# Tuning a nanobody against an HTH merR-type protein

The target is an HTH merR-type domain-containing protein from Actinomycetes.

Target sequence: MDARFFDISDDTPVYVISVAAQLSGLHPQTLRQYDRLGLVSPGRTAGRGRLYSTRDIVLLREVQRLSQEHGINLAGIKRILELETENMRLHEEVTRLRGELAMLRALVRYELPPA

Starting nanobody, numbered sequentially along the chain: EVQLVESGGGLVQPGGSLRLSCAASGFMFVLYAMSWVRQAPGKGLEWIGRIALLGDTNYNPSLKSLVTISRDNSKNTLYLQMNSLRAEDTATYYCARGKPTGGGEYSYGIDGLDYWGQGTTVTVSS

Backbone model:
């Protein structure tokens, strides 16, 4: 008998707004504001309204931390999250280009015999 | 680029304790579940445990009493505290990142891991 643990996906919307508010340390009105601004947007499941995932709760906590610790307004926080995503994409592209450059340098060295 | 760098390994006497660290960079650490895995010399990978986004932990039942996993999201650092170490705990210890979709089988615990550190070696000997 295989003993398997299967966790719920961090993206699965499972928490109603009252539980998400409690877990994030924010008021439900703040969660609604963040949804309206597109900063942290929960899923909807038939007949239940807003449902938040584990990932949404972590994002809510991070937004609160950035706001409280750094005094960054919500538009700025939204931009920070967008820039983090773009930063990851750019790092992947730099890695790809460095690999291509290394290959091209090897080809040039091969075609120019050592002195 | 995603980097995971383990540290804190070394020589320790039987019965001793050791705390390993894993410094993470190149990704939003707070958004990922993290795991520890070890490999004893000449043996396969053994999943130690994981810590989820909200701090909940799951451990290999055979190791549960010996280890504690924690994370400090403000420092992008994952920790493994090991106590009452034995010679059979001699291994290379790896930090690994969980895939973004979460969830996996804990009996082997490794199928859901997408990036791994270089490892840090722990030697338990008298």
């Amino acid at each position: 008998m295989d003993a398997r643990f299967f966790d719920i996906s961090d993206d699965t919307p499972v928490y109603v707004i009252s539980v998400a508010a409690q877990l994030s340390g924010l008021h439900p009105q703040t969660l609604r504001q963040y949804d309206r601004l597109g900063l942290v947007s929960p899923g909807r499941t038939a007949g239940r309204g807003r449902l938040y995932s584990t990932r949404d709760i972590v994002l809510l906590r991070e937004v609160q931390r950035l706001s409280q610790e750094h005094g960054i307004n919500l538009a700025g926080i939204k931009r920070i999250l967008e820039l983090e995503t773009e930063n990851m994409r750019l790092h992947e592209e730099v890695t790809r280009l460095r690999g291509e450059l290394a290959m091209l340098r090897a080809l040039v060295r091969y075609e120019l015999p050592p002195a | 680029e995603v980097q995971l760098v383990e540290s804190g390994g070394g020589l320790v006497q039987p019965g001793g304790s050791l705390r390993l660290s894993c410094a993470a960079s190149g990704f939003m650490f707070v958004l990922y579940a993290m795991s520890w895995v070890r490999q004893a010399p000449g043996k396969g990978l053994e999943w130690i445990g994981r810590i989820a986004l909200l701090g909940d932990t799951n451990y290999n039942p055979s190791l549960k009493s010996l280890v504690t996993i924690s994370r400090d999201n403000s420092k992008n650092t994952l920790y493994l505290q090991m106590n009452s170490l034995r010679a059979e705990d001699t291994a290379t210890y790896y930090c690994a990142r969980g895939k973004p979709t979460g969830g996996g089988e804990y009996s082997y615990g490794i199928d859901g891991l997408d990036y791994w550190g270089q490892g840090t070696t722990v030697t338990v000997s008298s």

All structures and outcomes here are computed predictions, scored at the interface rather than measured.

## 1. Positions 105 and 106

What happens with tyrosine in place of Glu105 and asparagine in place of Tyr106, both in the binder's CDR3? Predicted affinity is higher, and both mutations are kept.

The starting nanobody cannot be placed reliably on the target. Now Tyr105 rests against target Phe6, while Asn106 lies against target Phe5 and shares a backbone hydrogen bond with it. Aromatic packing and backbone pairing may together give the loop a foothold.

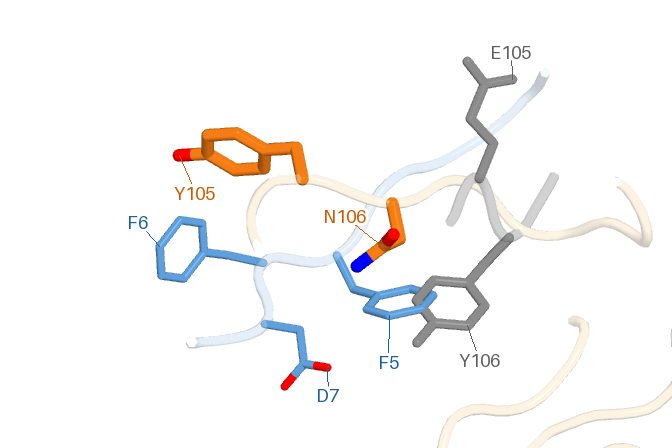
Tyrosine in place of Glu105 and asparagine in place of Tyr106 (old side chains gray, new orange) near target Phe5, Phe6 and Asp7 (blue), with the old binder laid onto the new pose. Here and below, any dashes link polar atoms that lie close in one sampled model; a bond that most other predictions lack is treated as absent in the text.

## 2. Positions 53 and 108

How does the binder fare with lysine in place of Leu53 in CDR2 and valine in place of Tyr108 in CDR3? Computed binding goes down sharply.

In the best design so far, Leu53 contacts target Asp10, Thr54 and Val58, and Tyr108 covers target Ala3 and Phe5. The variant has no dependable docking arrangement. Adding charge to one packing site and shrinking another could both contribute.

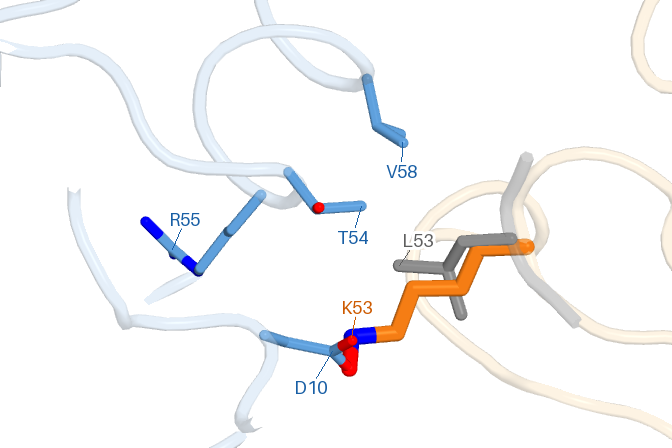
Lysine in place of Leu53, with target Asp10, Thr54, Arg55 and Val58.

## 3. Positions 32 and 107

What about glutamate in place of Tyr32 in CDR1 and threonine in place of Ser107 in CDR3? This variant is inferior by the score.

Tyr32 leans on target Met88, whereas Ser107 only grazes target Ala3, Arg4 and Phe5. After the mutations, the binder's placement is uncertain. A carboxylate is plausibly a poorer partner for methionine than an aromatic ring is.

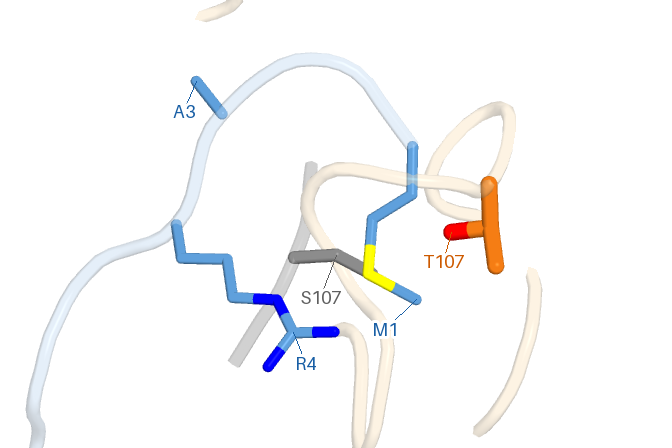
Threonine in place of Ser107 near target Met1, Ala3 and Arg4, with the variant laid onto the earlier pose.

## 4. Positions 28 and 98

Which way does the prediction move with arginine in place of Met28 in CDR1 and aspartate in place of Gly98 in CDR3? Computed binding goes up, and both mutations carry forward.

Met28 sits against target Leu81 and Glu84. Arg28 instead forms salt bridges with target Glu62 and Glu84, which may outweigh the like charge of nearby target Arg65. Position 98 makes no lasting contact either way.

The pose also shifts: binder Glu1 reaches target His91, binder Leu31 leaves target Met88, and binder Arg50 trades target Phe5 and Asp7 for a salt bridge with Asp10. Arg28 therefore cannot take sole credit.

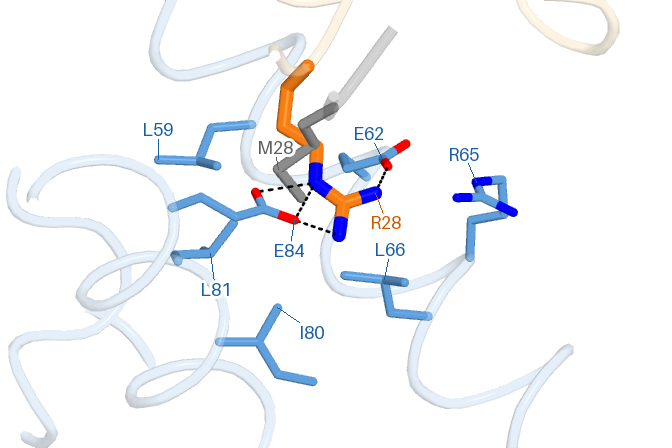
Arginine in place of Met28, among target Glu62, Arg65, Leu81 and Glu84.

## 5. Positions 50 and 97

What follows from lysine in place of Arg50 in CDR2 and valine in place of Arg97 in CDR3? The result is superior by the score and becomes the best design so far.

Arg50's salt bridge to target Asp10 disappears, as does Arg97's faint touch on target Met88, and neither replacement steadily engages the target. Elsewhere, binder Val2, Gly26 and Phe27 gain contacts with target His91, Asn87 and Met88, respectively, while binder Glu1, Asn106 and Tyr115 give up interactions. Any benefit seems indirect.

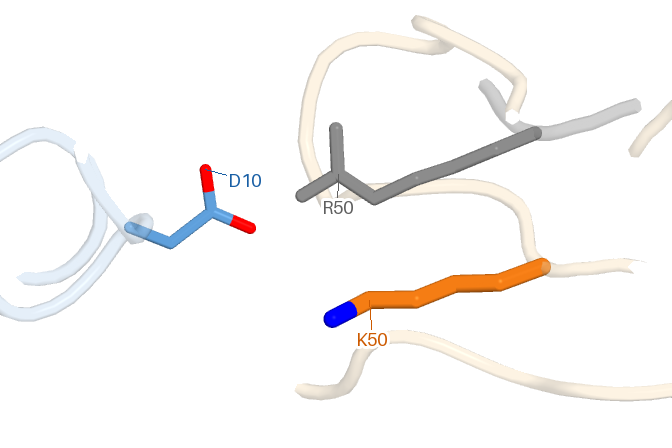
Lysine in place of Arg50, with target Asp10.

## 6. Positions 32 and 102

How do isoleucine in place of Tyr32 in CDR1 and arginine in place of Gly102 in CDR3 compare with the best design so far? Predicted affinity is lower.

Ile32 loses the ring's contact with target Met88 and merely brushes target Arg55. Arg102 lacks glycine's backbone hydrogen bond to target Asp11, and binder Thr101 lets go of that aspartate too. Although arginine complements an acidic loop in charge, the backbone shape that glycine allows may matter more.

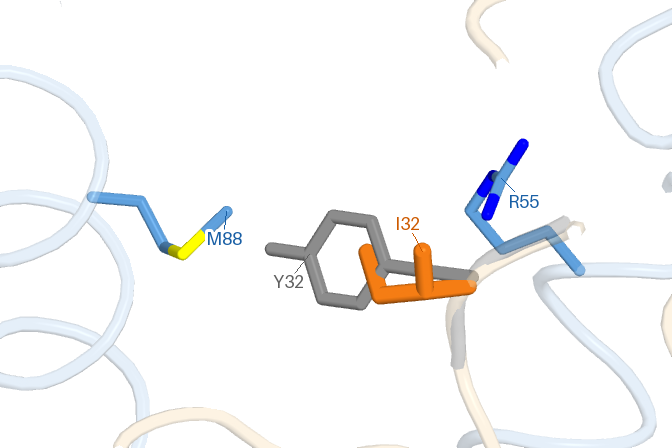
Isoleucine in place of Tyr32, with target Arg55 and Met88.

## 7. Positions 97 and 106

What if CDR3 carries methionine in place of Val97 and tyrosine in place of Asn106? Computed binding goes down.

Met97 reaches target Met88, where valine has no steady partner. Tyr106 keeps the backbone pairing that Asn106 now makes with target Asp7, still touches Ser9, and moves its other packing from Asp7 to Asp10, adding a hydrogen bond there. These contacts do not explain the decline.

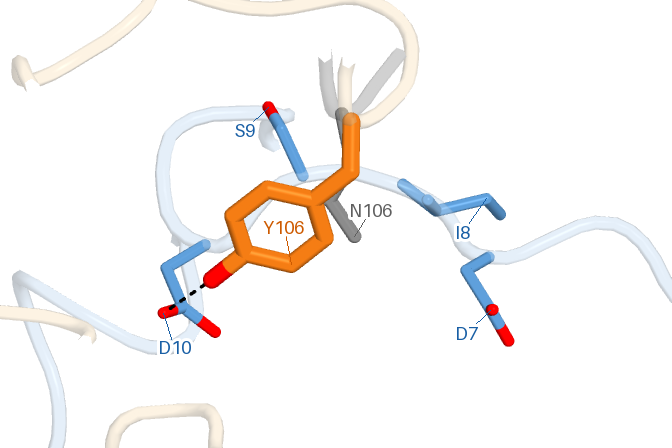
Tyrosine in place of Asn106, beside target Asp7, Ile8, Ser9 and Asp10.

## 8. Positions 30 and 100

What is the effect of asparagine in place of Val30 in CDR1 and lysine in place of Pro100 in CDR3? The design is far inferior by the score.

Val30 fits against target Val58 and Glu62, which Asn30 hardly reaches. Pro100 rests on target Arg55, whereas Lys100 only skims target Asp11. Binder Gly26 and Thr101 lose hydrogen bonds, though binder Tyr108 gains target Phe5. Compact nonpolar residues probably suit this helical surface, and proline may also brace the loop.

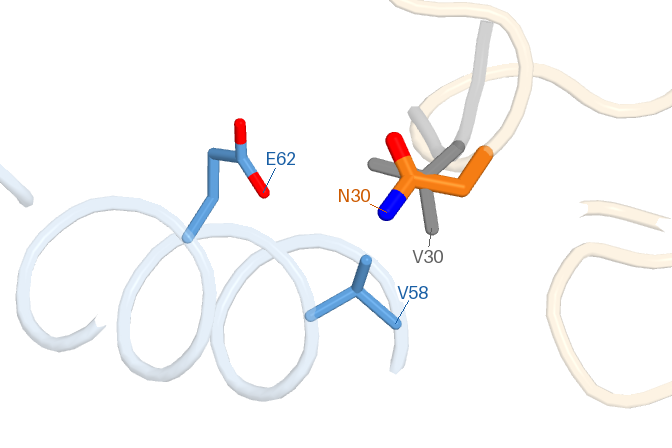
Asparagine in place of Val30, with target Val58 and Glu62.

## 9. Positions 28 and 58

How does the binder respond to leucine in place of Arg28 in CDR1 and alanine in place of Asn58 in CDR2? Its predicted affinity is much lower.

Leu28 still touches target Glu84 and hydrogen-bonds to it through the backbone, but the salt bridges to Glu62 and Glu84 vanish. Binder Lys99 also loses its bridge to target Glu92. Since binder position 58 has no stable contact before or after, lost charge pairing is the likelier cause.

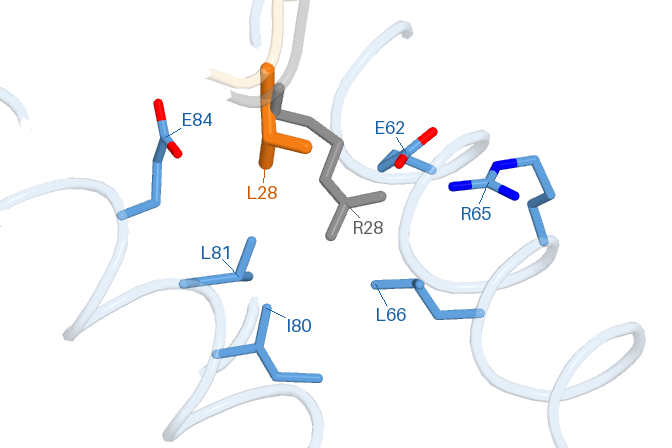
Leucine in place of Arg28, among target Glu62, Arg65, Leu81 and Glu84.

## 10. Positions 28 and 103

And if leucine in place of Arg28 comes with leucine in place of Gly103 in CDR3? Computed binding goes down steeply.

Leu28 again keeps hold of target Glu84 without arginine's salt bridges. Leu103 loses glycine's backbone hydrogen bond to target Ser9, and bonds from binder Leu53 and Thr101 to the same target loop also break. A bulky side chain may distort this glycine-rich turn.

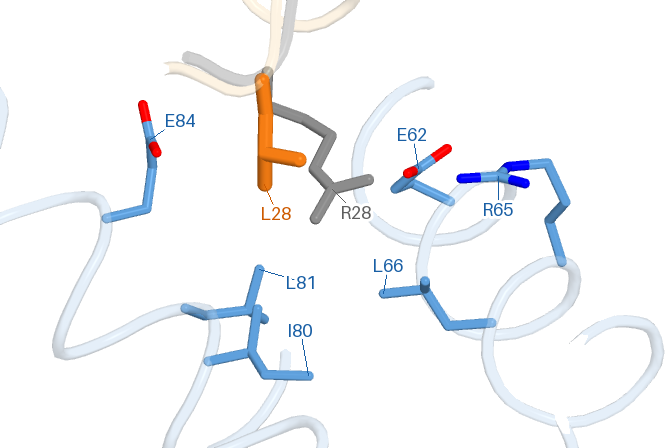
Leucine in place of Arg28, with target Glu62, Leu66, Ile80 and Glu84.

## 11. Positions 104 and 105

What do alanine in place of Gly104 and tryptophan in place of Tyr105 do in CDR3? They leave the design inferior by the score.

Ala104 preserves backbone pairing with target Ser9 and a hydrogen bond to Thr12, but drops a further bond to Ser9. Tyr105 spans target Phe6, Asp7 and Ile8, while Trp105 misses Phe6. Either enlargement could disturb a close fit.

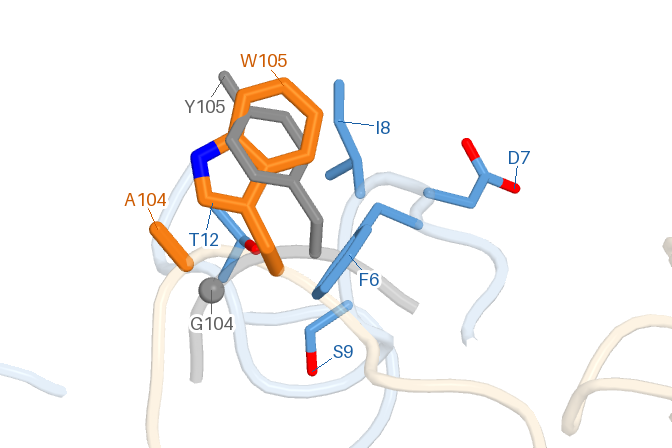
Alanine in place of Gly104 and tryptophan in place of Tyr105, along target Phe6 to Ser9 and Thr12.

## 12. Positions 28 and 31

Where does CDR1 stand with leucine in place of Arg28 and phenylalanine in place of Leu31? Predicted affinity is far lower.

Leu31 nestles against target Val58 and Leu59, with its backbone bonded to target Arg55. The variant yields no trustworthy complex, so crowding by the ring, on top of losing Arg28's salt bridges, is only a possible explanation.

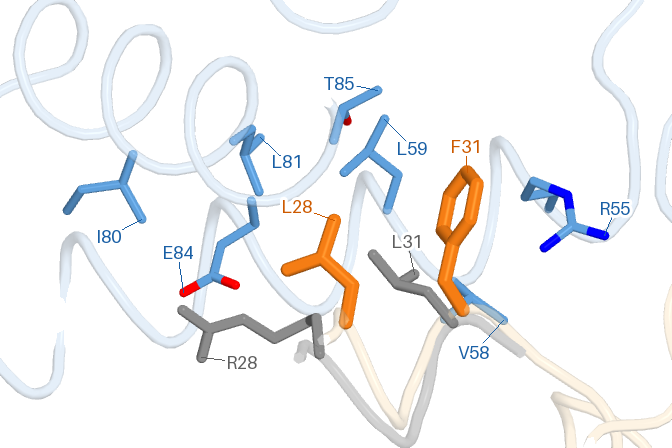
Leucine in place of Arg28 and phenylalanine in place of Leu31, with target Arg55, Val58, Leu59 and Glu84.

## 13. Positions 53 and 58

What comes of alanine in place of Leu53 and leucine in place of Asn58, both in CDR2? By the score, the variant is greatly inferior.

Ala53 retains the backbone hydrogen bond to target Asp10 but loses leucine's packing against Asp10, Arg55 and Val58. Binder Leu58 newly meets target Phe5 and Asp7, while binder Gly26 and Tyr108 lose hydrogen bonds. The added contact apparently cannot offset these losses.

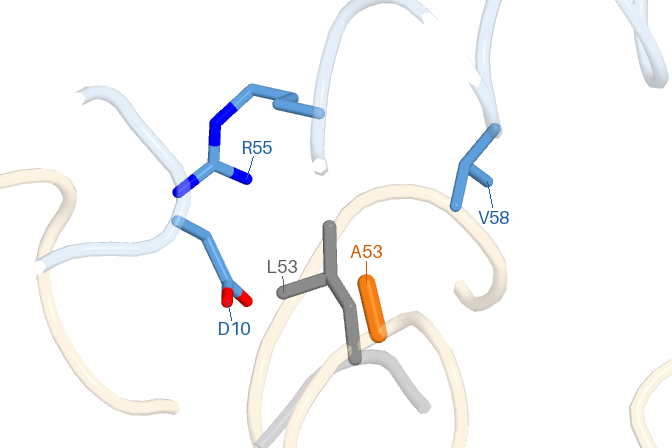
Alanine in place of Leu53, with target Asp10, Arg55 and Val58.

## 14. Positions 28 and 53

How do leucine in place of Arg28 and alanine in place of Leu53 behave together in the binder? Computed binding goes down a long way.

No convincing pose emerges. The pair removes both the charge that meets target Glu62 and Glu84 and the bulk that covers target Arg55 and Val58, plausibly weakening separate anchors at once.

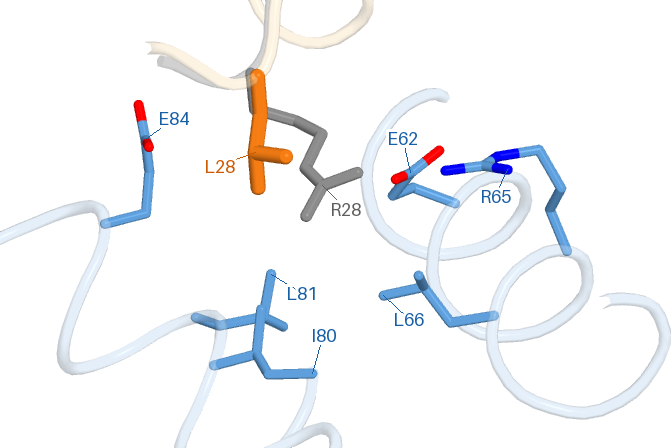
Leucine in place of Arg28, shown with target Glu62, Arg65 and Glu84.

## 15. Positions 106 and 108

What changes with tyrosine in place of Asn106 and aspartate in place of Tyr108 in CDR3? Predicted affinity is lower than for the best design so far.

Tyr106 maintains asparagine's contacts with target Asp7 and Ser9 and adds Asp10. Asp108, however, loses the hydrogen bond to target Asp7 and scarcely meets target Arg4 and Phe5. Binder Thr101 also loses its bonds to target Ser9 and Asp11. Negative charge may be unwelcome near this acidic loop, though Tyr106 could share the blame.

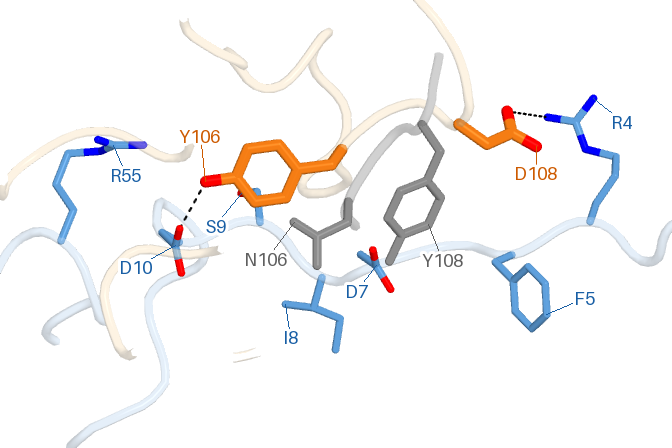
Tyrosine in place of Asn106 and aspartate in place of Tyr108, with target Arg4, Phe5, Asp7, Ser9 and Asp10.

## 16. Positions 26 and 105

What results from tyrosine in place of Gly26 in CDR1 and threonine in place of Tyr105 in CDR3? Computed binding goes down.

Tyr26 forfeits glycine's backbone hydrogen bond to target Asn87, and binder Val2 stops packing against target His91. Thr105 only grazes target Asp7 and Ser9, and is probably too small to cover target Phe6 through Ile8 as tyrosine does.

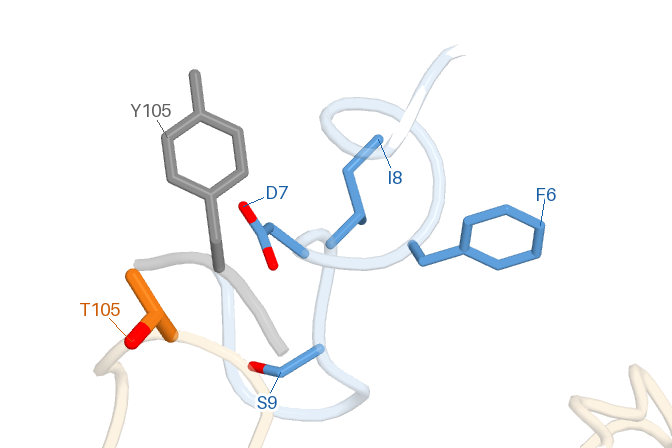
Threonine in place of Tyr105, beside target Phe6, Asp7, Ile8 and Ser9.

## The resulting design

The best design overall comes from trial 5. It carries Arg28, Lys50, Val97, Asp98, Tyr105 and Asn106, and is far superior to the start by the score, with a moderately confident predicted interface.

Its sequence: EVQLVESGGGLVQPGGSLRLSCAASGFRFVLYAMSWVRQAPGKGLEWIGKIALLGDTNYNPSLKSLVTISRDNSKNTLYLQMNSLRAEDTATYYCAVDKPTGGGYNSYGIDGLDYWGQGTTVTVSS

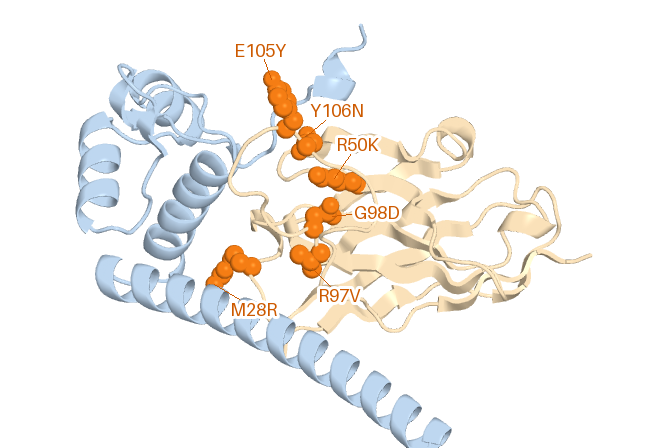
The whole final complex, with the target pale blue, the binder pale orange and side chains that differ from the start as orange spheres.

## What this target wants from a binder

Because the mutations come in pairs, each position's role is inferred. Against the target's helices, the predictions favor a positive binder Arg28 between target Glu62 and Glu84. They also favor aliphatic Val30, Leu31 and Leu53 around target Val58, Pro100 on target Arg55, and aromatic Tyr32 on target Met88.

Along the target's segment from Phe6 to Thr12, they favor a closely fitting CDR3: Thr101 and glycines 102 to 104 for hydrogen bonds, Tyr105 for packing, and Asn106 and Tyr108 for bonds to target Asp7.

The predictions disfavor variants that remove the charge at binder position 28, shrink or charge Leu53, enlarge the contacting glycines, or put acids at binder positions 32 and 108. They favor preserving these anchors and the backbone hydrogen bonds over adding contacts with bigger side chains.